Client: The target is the probable 3-mercaptopyruvate sulfurtransferase (tum1) from Schizosaccharomyces pombe.

Target sequence: MFSVGKKISFILPIKGVLQKLKDNAQKTVLLDATWYLPTDTKNGKKEYLESRLPGAQYFDIDEAKDHKNPLPHMLPPADEFASYVGKLGIDRNTNVIIYDRKGFFSSPRVFWTFKVFGHEHVFLFPNAFNAWKTEGLELETGEPRTPKPVVYEGAKLNKDLVASFDDIVKVIESPDAAGVHIVDARAHERFLGNVPESRPGLASGHIPTSINIPFTETTAAGITAPKPEEDLEKVFSSHGLTDKSVPIITSCGSGVTASVLFAALKECGFKDVRVYDESWSGYGKRANEDSSLLATGP

Starting minibinder: DKYVRIRISGVDPELLRKFAEEVQRIAEKYGVKVEIYVDGDTIEITLRGLSEDTAEWLIMELRWLAYELGIKVEVEFRKE

Predicted starting complex, target first:
């Protein structure tokens, strides 16, 4: 990434991470945002407790959520977000660097969450463990460090980064007037409606007018890192996304991989990108009851 | 040859039946062969005839299904 005279990307290589960790003028906190499906034999919290980047705190996306909403991973209320991150030693002026063990999978969801609540000093560290080991650096084991809790002030949901179901309906009812692209991060067969959804009561298909960019098209080496910016631009332009001023709403199954697309689009300079937090988990139920909300095929 | 194996034990029989039915439906859509073995309260499902890329997405769907049904599963992908 690094060019003299350009803005530093929010996606940091190891040297950028180390520079921020060594900077005594501003506090930096590493967050391990590793998340696996509950049916996986791996557990992110258990792995964190065994080893982590030195000083890293764990951000649990299944704990830092709206516990009153039955949909998975919905954003918490702003005051609960503030309380949660304050217990991790994070205030508004803290640099937050987020990684996950898969590389570039769940960490963008946490990145997006911080952005939604107005935290600007937030960064992503893809391929963190491999980069750390290649640099000859040791992992931390044993009891995790206990941060001193702080007060997080001014957390407020930024509606410019979140799309609601009503926002989706406005787009599909007047697609030309809306001028918004809806981009679906799910696997192609789910988008087409060729496979059933795993959860009962969800329609098979996609949001009308939406385009499909499976999130893995934006990643390299499986899901360990995002593609370089010039390759990301090729991915997006091949899907008709060339005008960086056009609003984009990303969606997926539950908001995790839609955040991968969010991060990739922002890295490429798209100005107006929102995540539809409910994604198919909420939309698919409505589409099962109202066929005007459902499209299938290419 | 490649396969995905799912192992489940100690689950309510009705949930186990629903899971197995959904797995068969998913397997049919992907054109993969399914073998089901039951031994008491343990069920083992093996899915064959898939590429590594297909297996990765299939495993994600199977784990999502188990999560929705409240079932704990062991899922593995192997090459023979």
């Amino acid at each position: 990434m690094f060019s003299v005279g350009k803005k530093i990307s929010f996606i940091l290589p190891i040297k950028g991470v180390l520079q921020k960790l060594k900077d005594n003028a501003q506090k930096t906190v590493l967050l391990d945002a590793t998340w696996y499906l509950p049916t996986d034999t791996k557990n992110g919290k258990k792995e964190y407790l065994e080893s982590r980047l030195p000083g890293a705190q764990y951000f649990d996306i299944d704990e830092a959520k709206d516990h009153k909403n039955p949909l998975p991973h919905m954003l918490p209320p702003a005051d609960e977000f503030a309380s949660y991150v304050g217990k991790l030693g994070i205030d508004r002026n803290t640099n937050v660097i987020i990684y996950d063990r898969k590389g570039f999978f769940s960490s963008p969801r946490v990145f997006w969450t911080f952005k939604v609540f107005g935290h600007e000093h937030v960064f992503l560290f893809p391929n963190a463990f491999n980069a750390w080991k290649t640099e000859g650096l040791e992992l931390e084991t044993g009891e995790p460090r206990t941060p001193k809790p702080v007060v997080y002030e001014g957390a407020k949901l930024n509606k410019d980064l979140v799309a609601s179901f009503d926002d989706i309906v406005k787009v599909i009812e007047s697609p030309d007037a809306a001028g918004v692209h809806i981009v679906d991060a799910r696997a192609h067969e789910r988008f087409l409606g060729n496979v059933p959804e795993s959860r009962p009561g969800l329609a098979s298909g996609h949001i009308p007018t939406s385009i499909n960019i499976p999130f893995t098209e934006t990643t390299a080496a499986g899901i360990t890192a995002p593609k370089p910016e010039e390759d990301l631009e090729k991915v997006f332009s091949s899907h008709g996304l060339t005008d960086k001023s056009v609003p984009i709403i990303t969606s997926c199954g539950s908001g995790v991989t839609a955040s991968v697309l969010f991060a990739a689009l922002k890295e490429c300079g798209f100005k107006d990108v929102r995540v539809y937090d409910e994604s198919w988990s909420g939309y698919g139920k409505r589409a099962n009851e109202d066929s005007s909300l459902l499209a299938t095929g290419p | 040859d490649k396969y995905v194996r799912i192992r489940i034990s100690g689950v309510d029989p009705e949930l186990l039946r629903k899971f197995a039915e959904e797995v068969q439906r998913i397997a049919e859509k992907y054109g993969v062969k399914v073998e089901i073995y039951v031994d008491g309260d343990t069920i083992e499902i093996t899915l064959r005839g898939l590429s590594e890329d297909t297996a990765e997405w299939l495993i994600m769907e199977l784990r999502w299904l188990a999560y929705e049904l409240g079932i704990k599963v062991e899922v593995e992908f192997r090459k023979e």

Consultant: The interfaces are generated by a model, and all binding effects are predicted from them, not measured.

Client: The first trial puts E22Y/M60L/W64F into the binder. What do the original residues touch, and how does it fare?

Consultant: E22 is in helix 1, and M60 and W64 are in helix 2, but the starting design has no reliable placement on the target, so their partners are unknown. The variant is expected to be an equally poor binder. Its placement is also uncertain, and the starting design remains the baseline.

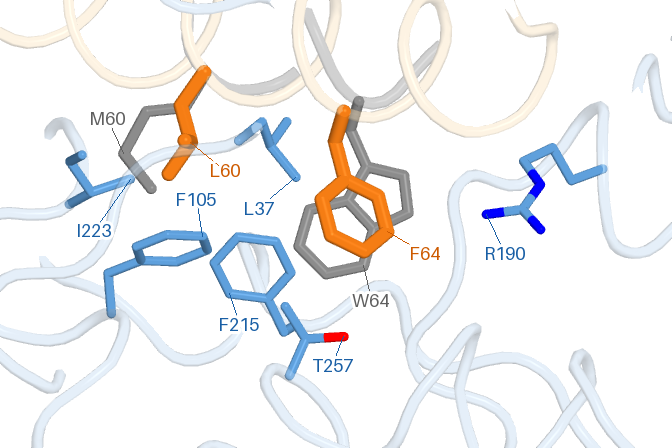
Binder swaps W64F and M60L near target L37, F105, R190, F215 and I223, with the old binder laid onto the new pose, old side chains gray, new ones orange and target residues blue. Throughout, dashed lines are the polar contacts of just the one model drawn; the text follows the consensus of the predictions, so the two can differ.

Client: What about M60F alone?

Consultant: Here the helix 2 methionine, whose contacts are unknown, becomes aromatic. The result is expected to be a stronger binder and becomes the baseline. Its position on the target is still unsettled. A rigid ring may offer a better packing surface than a flexible methionine, though no dependable contact supports that inference at this stage.

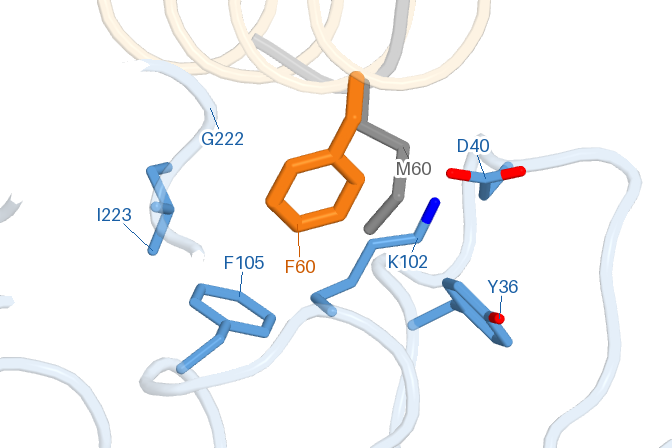
Binder swap M60F near target Y36, D40, K102, F105 and I223, with the old binder superimposed on the new pose.

Client: With F60 in place, what does Q24I do?

Consultant: Q24 lies in the binder's first helix and has no assignable partner. Predicted binding is about the same, so the swap is not kept. The pose stays uncertain, and trading a polar amide for a branched hydrocarbon brings no evident benefit or cost.

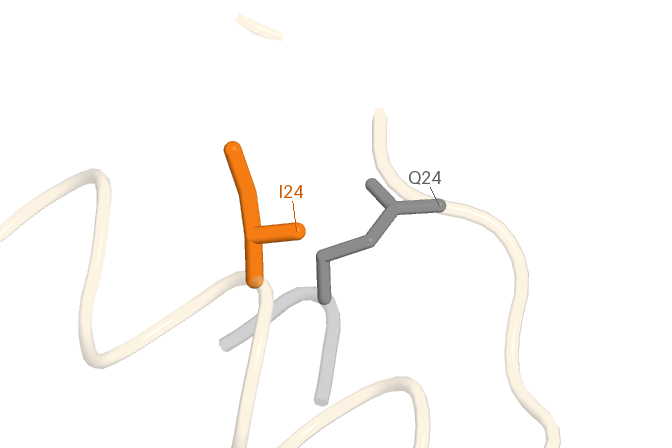
Binder swap Q24I, with no target residue close enough to draw.

Client: Suppose it comes as part of Q24I/D53E/G70D.

Consultant: That adds binder D53, in helix 2, and G70, in a loop, neither with known contacts. This version is expected to be neither stronger nor weaker to any real degree. Lengthening one acid and introducing another leaves the placement unresolved, and the baseline still carries only M60F.

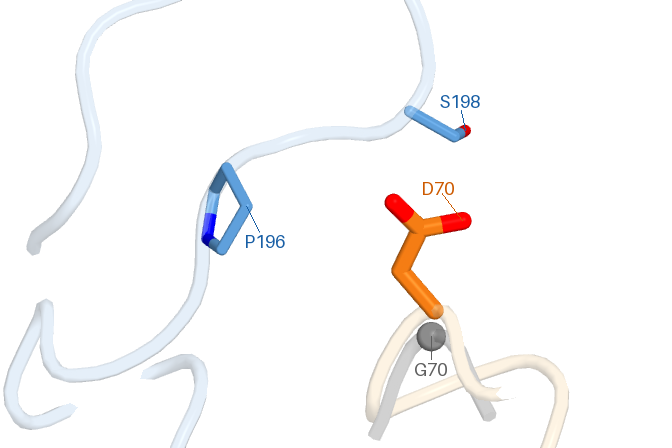
Binder swap G70D with target P196 and S198.

Client: And E22R/Q24I?

Consultant: Both binder positions are in helix 1, with their partners undetermined. A weaker binder is expected, and the pair is dropped. There is no trustworthy pose to explain why. Since Q24I alone is neutral, suspicion falls on the charge reversal at position 22, whether by itself or in combination.

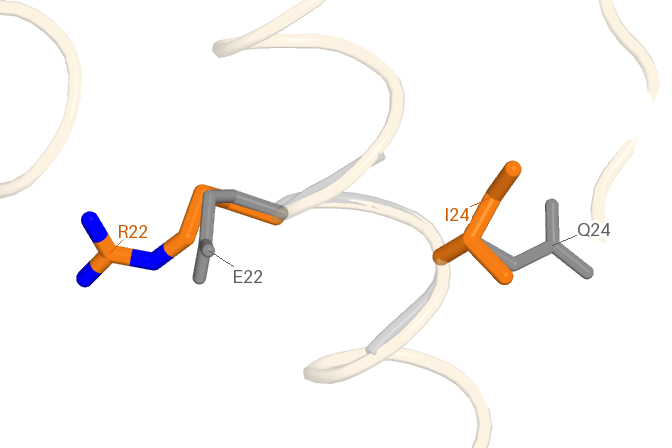
Binder swaps E22R/Q24I, with the old binder overlaid on the new pose and no target residue near enough to show.

Client: How does L15I/K18M/F60M turn out?

Consultant: It alters binder L15 and K18 in helix 1 and restores methionine in helix 2; none of the outgoing residues has a definite contact. It is expected to be a weaker binder, so the baseline stands. The pose is again unreliable. Losing F60 plausibly undoes the earlier gain, but the helix 1 swaps could contribute too.

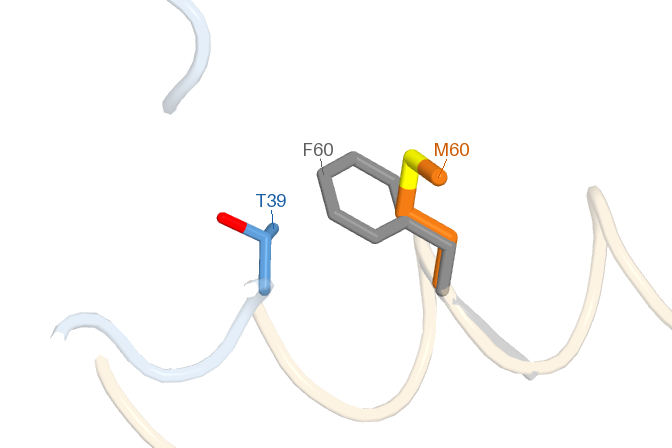
Binder swap F60M near target T39, with the old binder laid onto the new pose.

Client: What happens with Q24I/T54L/E61Y?

Consultant: Binder Q24 in helix 1 and T54 and E61 in helix 2 are all polar residues without established partners. This design is expected to be a far stronger binder, and all three swaps enter the baseline.

There is now a credible pose, in which binder Y61 rests against target T216, while binder I24 and L54 make no lasting contact. A tyrosine ring can cover a threonine's methyl group without the cost of burying a glutamate's charge. That makes E61Y the likeliest contributor, although this trial does not isolate it.

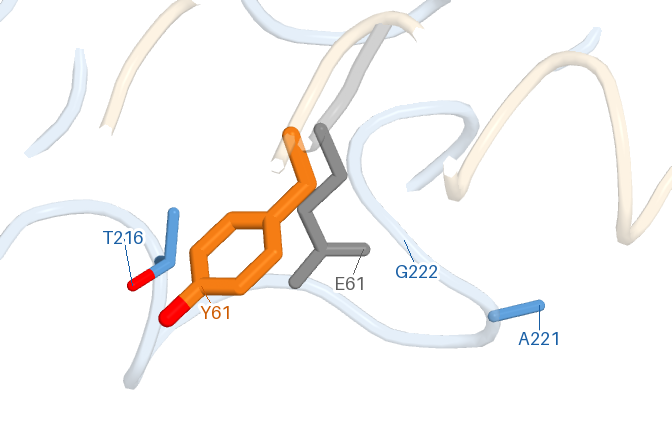
Binder swap E61Y with target T216, A221 and G222.

Client: From there, what about D41G/L54T?

Consultant: Neither binder D41, in a loop, nor L54, in helix 2, holds a contact with the target. Expected binding is essentially unchanged, and the baseline stays.

The new residues do not engage the target either. Elsewhere, binder L15 meets target E189, and binder D53 forms salt bridges with target K102 and K133. Meanwhile binder F60, W64 and Y67 lose their packing against target K102, R186 and P38, respectively. These shifts may offset one another, and the result suggests that L54 is not essential to the preceding gain.

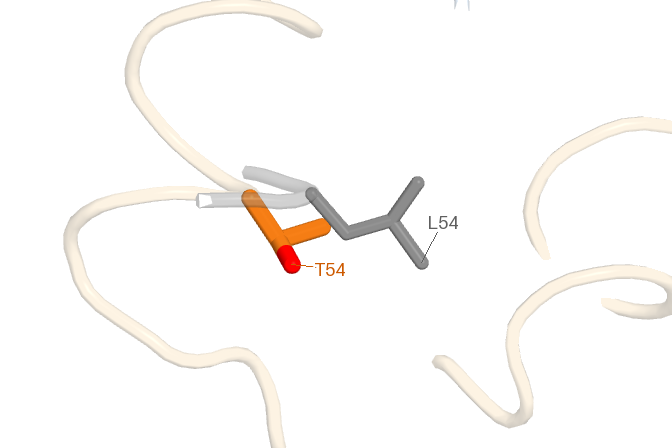
Binder swap L54T, with no target residue within drawing range.

Client: Does V32I make a difference?

Consultant: V32 sits in a binder loop with no consistent target partner. The variant is expected to be a comparable binder and is not adopted. I32 has no partner either. Binder W57 gains packing against target T224, and binder R63 reaches target D40 and hydrogen bonds to the backbone of target T39, but these extra contacts bring no predicted advantage.

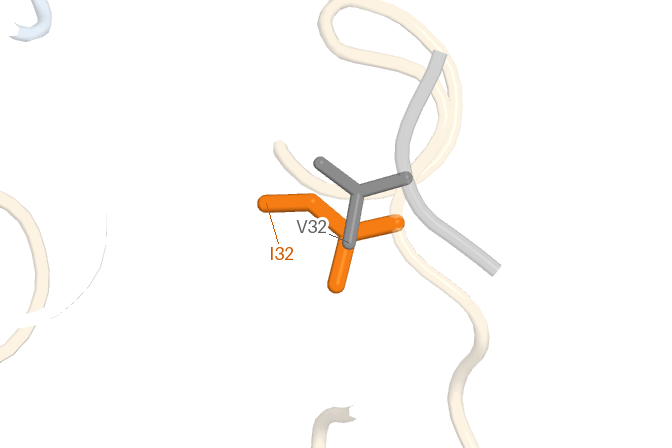
Binder swap V32I, with no target residue close enough to appear.

Client: How about K18R/K29R/L54T?

Consultant: Binder K18, in helix 1, lies against target E189 and forms a salt bridge with it. Binder K29, in the same helix, and L54 have no stable contacts. This one is expected to be a slightly weaker binder and is set aside.

R18 keeps both the packing and the salt bridge, and the other two positions remain unengaged, so the contacts do not explain the dip. In this combination, arginine shows no advantage over lysine opposite the target's glutamate.

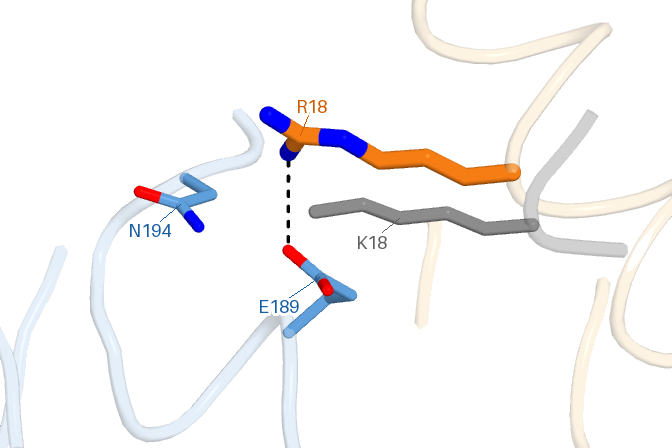
Binder swap K18R with target E189 and N194.

Client: What comes of D12N/V32I/Y67W?

Consultant: The binder's loop residues D12 and V32 have no regular partners, while Y67, in helix 2, lies on the target loop formed by L37, P38 and T39. The prediction is a stronger binder, and the three swaps are carried forward.

W67 covers those same target residues. Binder N12 just grazes target N194, I32 stays unengaged, and binder L15 gains packing against target E189. Tryptophan's broader ring system may fit the leucine and proline surface more fully. V32I alone is neutral, but D12N and Y67W cannot be separated here.

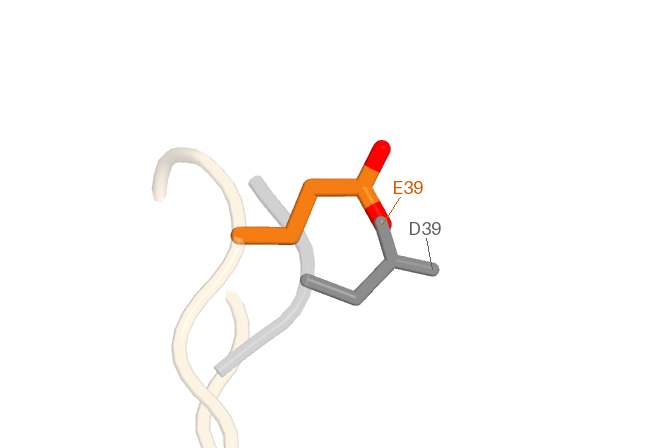
Binder swap D39E, with no target residue near enough to draw.

Client: Where does the D39E trial fit in?

Consultant: It comes just before D12N/V32I/Y67W, on the baseline that still has Y67. Binder D39, in strand 2, has no persistent target contact. The variant is expected to bind about as well as that baseline and is not kept. E39 also lacks a partner. Binder W64 loses packing against target L37, and binder E68 against target R190, with no evident predicted cost. The baseline going forward therefore has D39 along with D12N/V32I/Y67W.

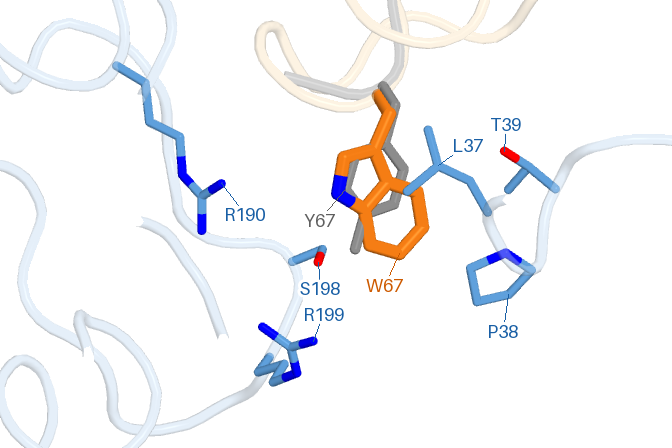
Binder swap Y67W with target L37, P38, T39, R190, S198 and R199.

Client: On that baseline, what does K29E/T46V/D53Y do?

Consultant: Binder K29 in helix 1 and T46 in strand 3 have no lasting contacts, and D53 in helix 2 only brushes target N130 and G222. It is expected to be a far weaker binder and is discarded.

Binder Y53 hydrogen bonds to target N127 and packs against target N130. Binder W57, F60 and W67 also pick up target T224, I223 and S198, respectively. However, binder Y30 loses target A221, and both W64 and E68 lose target R186. The bulky tyrosine may shift helix 2 away from more valuable contacts, though the charge reversal or the strand swap could also be responsible.

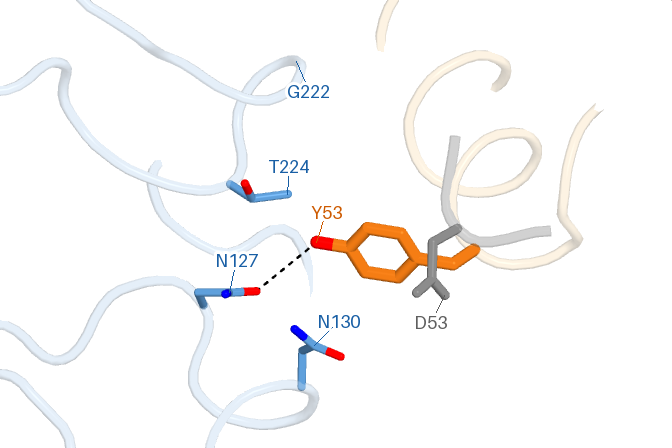
Binder swap D53Y with target N127, N130, G222 and T224.

Client: And L15N/W57M?

Consultant: Binder L15, in helix 1, packs against target E189 and V195, and binder W57, in helix 2, covers target A221 and G222. A much weaker binder is expected, so the baseline holds.

N15 merely skims target E189, N194 and V195, and M57 keeps only target G222. Binder Y30, W64 and W67 lose target A221, R186 and P38, respectively. New hydrogen bonds to target S198 and the T39 backbone, plus packing against target I223, apparently fail to compensate. Both swaps remove nonpolar surface, and either could matter: asparagine is a poor partner for valine, and methionine lacks a flat face to lay over alanine and glycine.

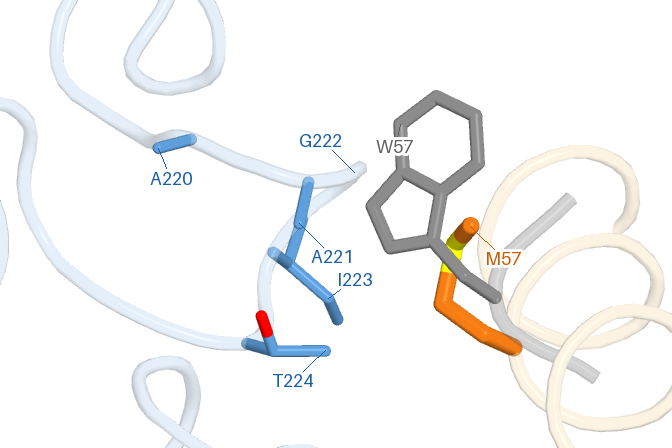
Binder swap W57M with target A220, A221, G222, I223 and T224.

Client: What about D53Y/W67Y/L69M?

Consultant: All three are in the binder's second helix. D53 lightly touches target N130 and G222, W67 covers target L37, P38 and T39, and L69 meets target E189. The variant is expected to be a weaker binder and is not kept.

Y53 packs against target N130, G222 and I223, and hydrogen bonds to target N127 and the T224 backbone. Y67 and M69 retain their predecessors' partners, and binder F60 gains target F215, so the contacts alone do not explain the decline. It fits a preference for tryptophan at 67 or a cost of tyrosine at 53, but neither is isolated, and L69M may play a part.

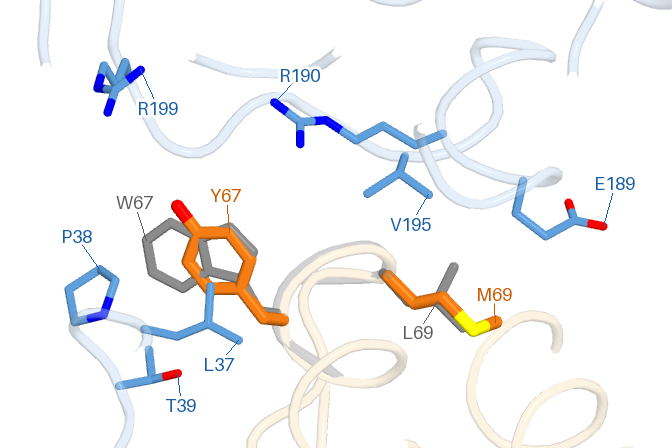
Binder swaps W67Y and L69M with target L37, P38, T39, E189, R190 and V195.

Client: Which design comes out best overall?

Consultant: The one carrying D12N/Q24I/V32I/T54L/M60F/E61Y/Y67W. It is expected to be a far stronger binder than the start, and its modelled interface is confident.

Its sequence: DKYVRIRISGVNPELLRKFAEEVIRIAEKYGIKVEIYVDGDTIEITLRGLSEDLAEWLIFYLRWLAWELGIKVEVEFRKE

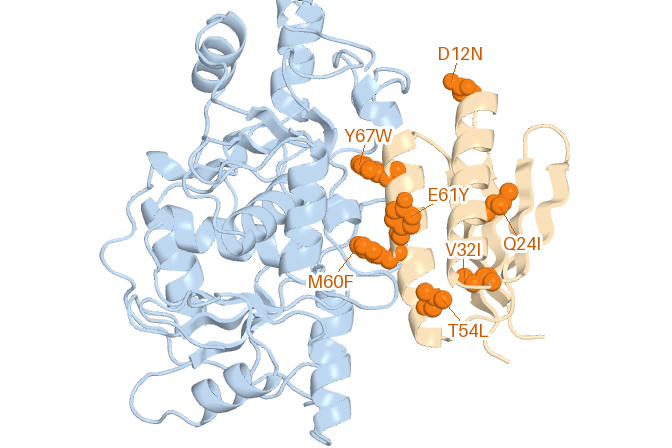
The whole final complex, with the target pale blue, the binder pale orange and side chains that differ from the start as orange spheres.

Client: So what does this target want from a binder?

Consultant: The predictions favor an aromatic face along binder helix 2. W57 lies over target A221 and G222, F60 against target K102 and F105, Y61 against target T216, and W67 on target L37, P38 and T39. Binder W64 spans target L37, R186, A187, F215 and T216. Of these choices, only phenylalanine over methionine at 60 is supported by a single swap.

Around that face, the favored design pairs opposite charges: binder K18 with target E189, binder E56 with target K42, and binder E68 with target R190. E68 also hydrogen bonds to the backbone of target A187. Further packing comes from binder L15 on target E189 and V195, binder L69 on target E189, and binder Y30 on target A221.

The predictions disfavor removing nonpolar bulk from binder positions 15 and 57 together, and the combinations containing D53Y or E22R. Swaps confined to positions without target contacts change little in the settled pose, and added contacts are no reliable sign of stronger predicted binding.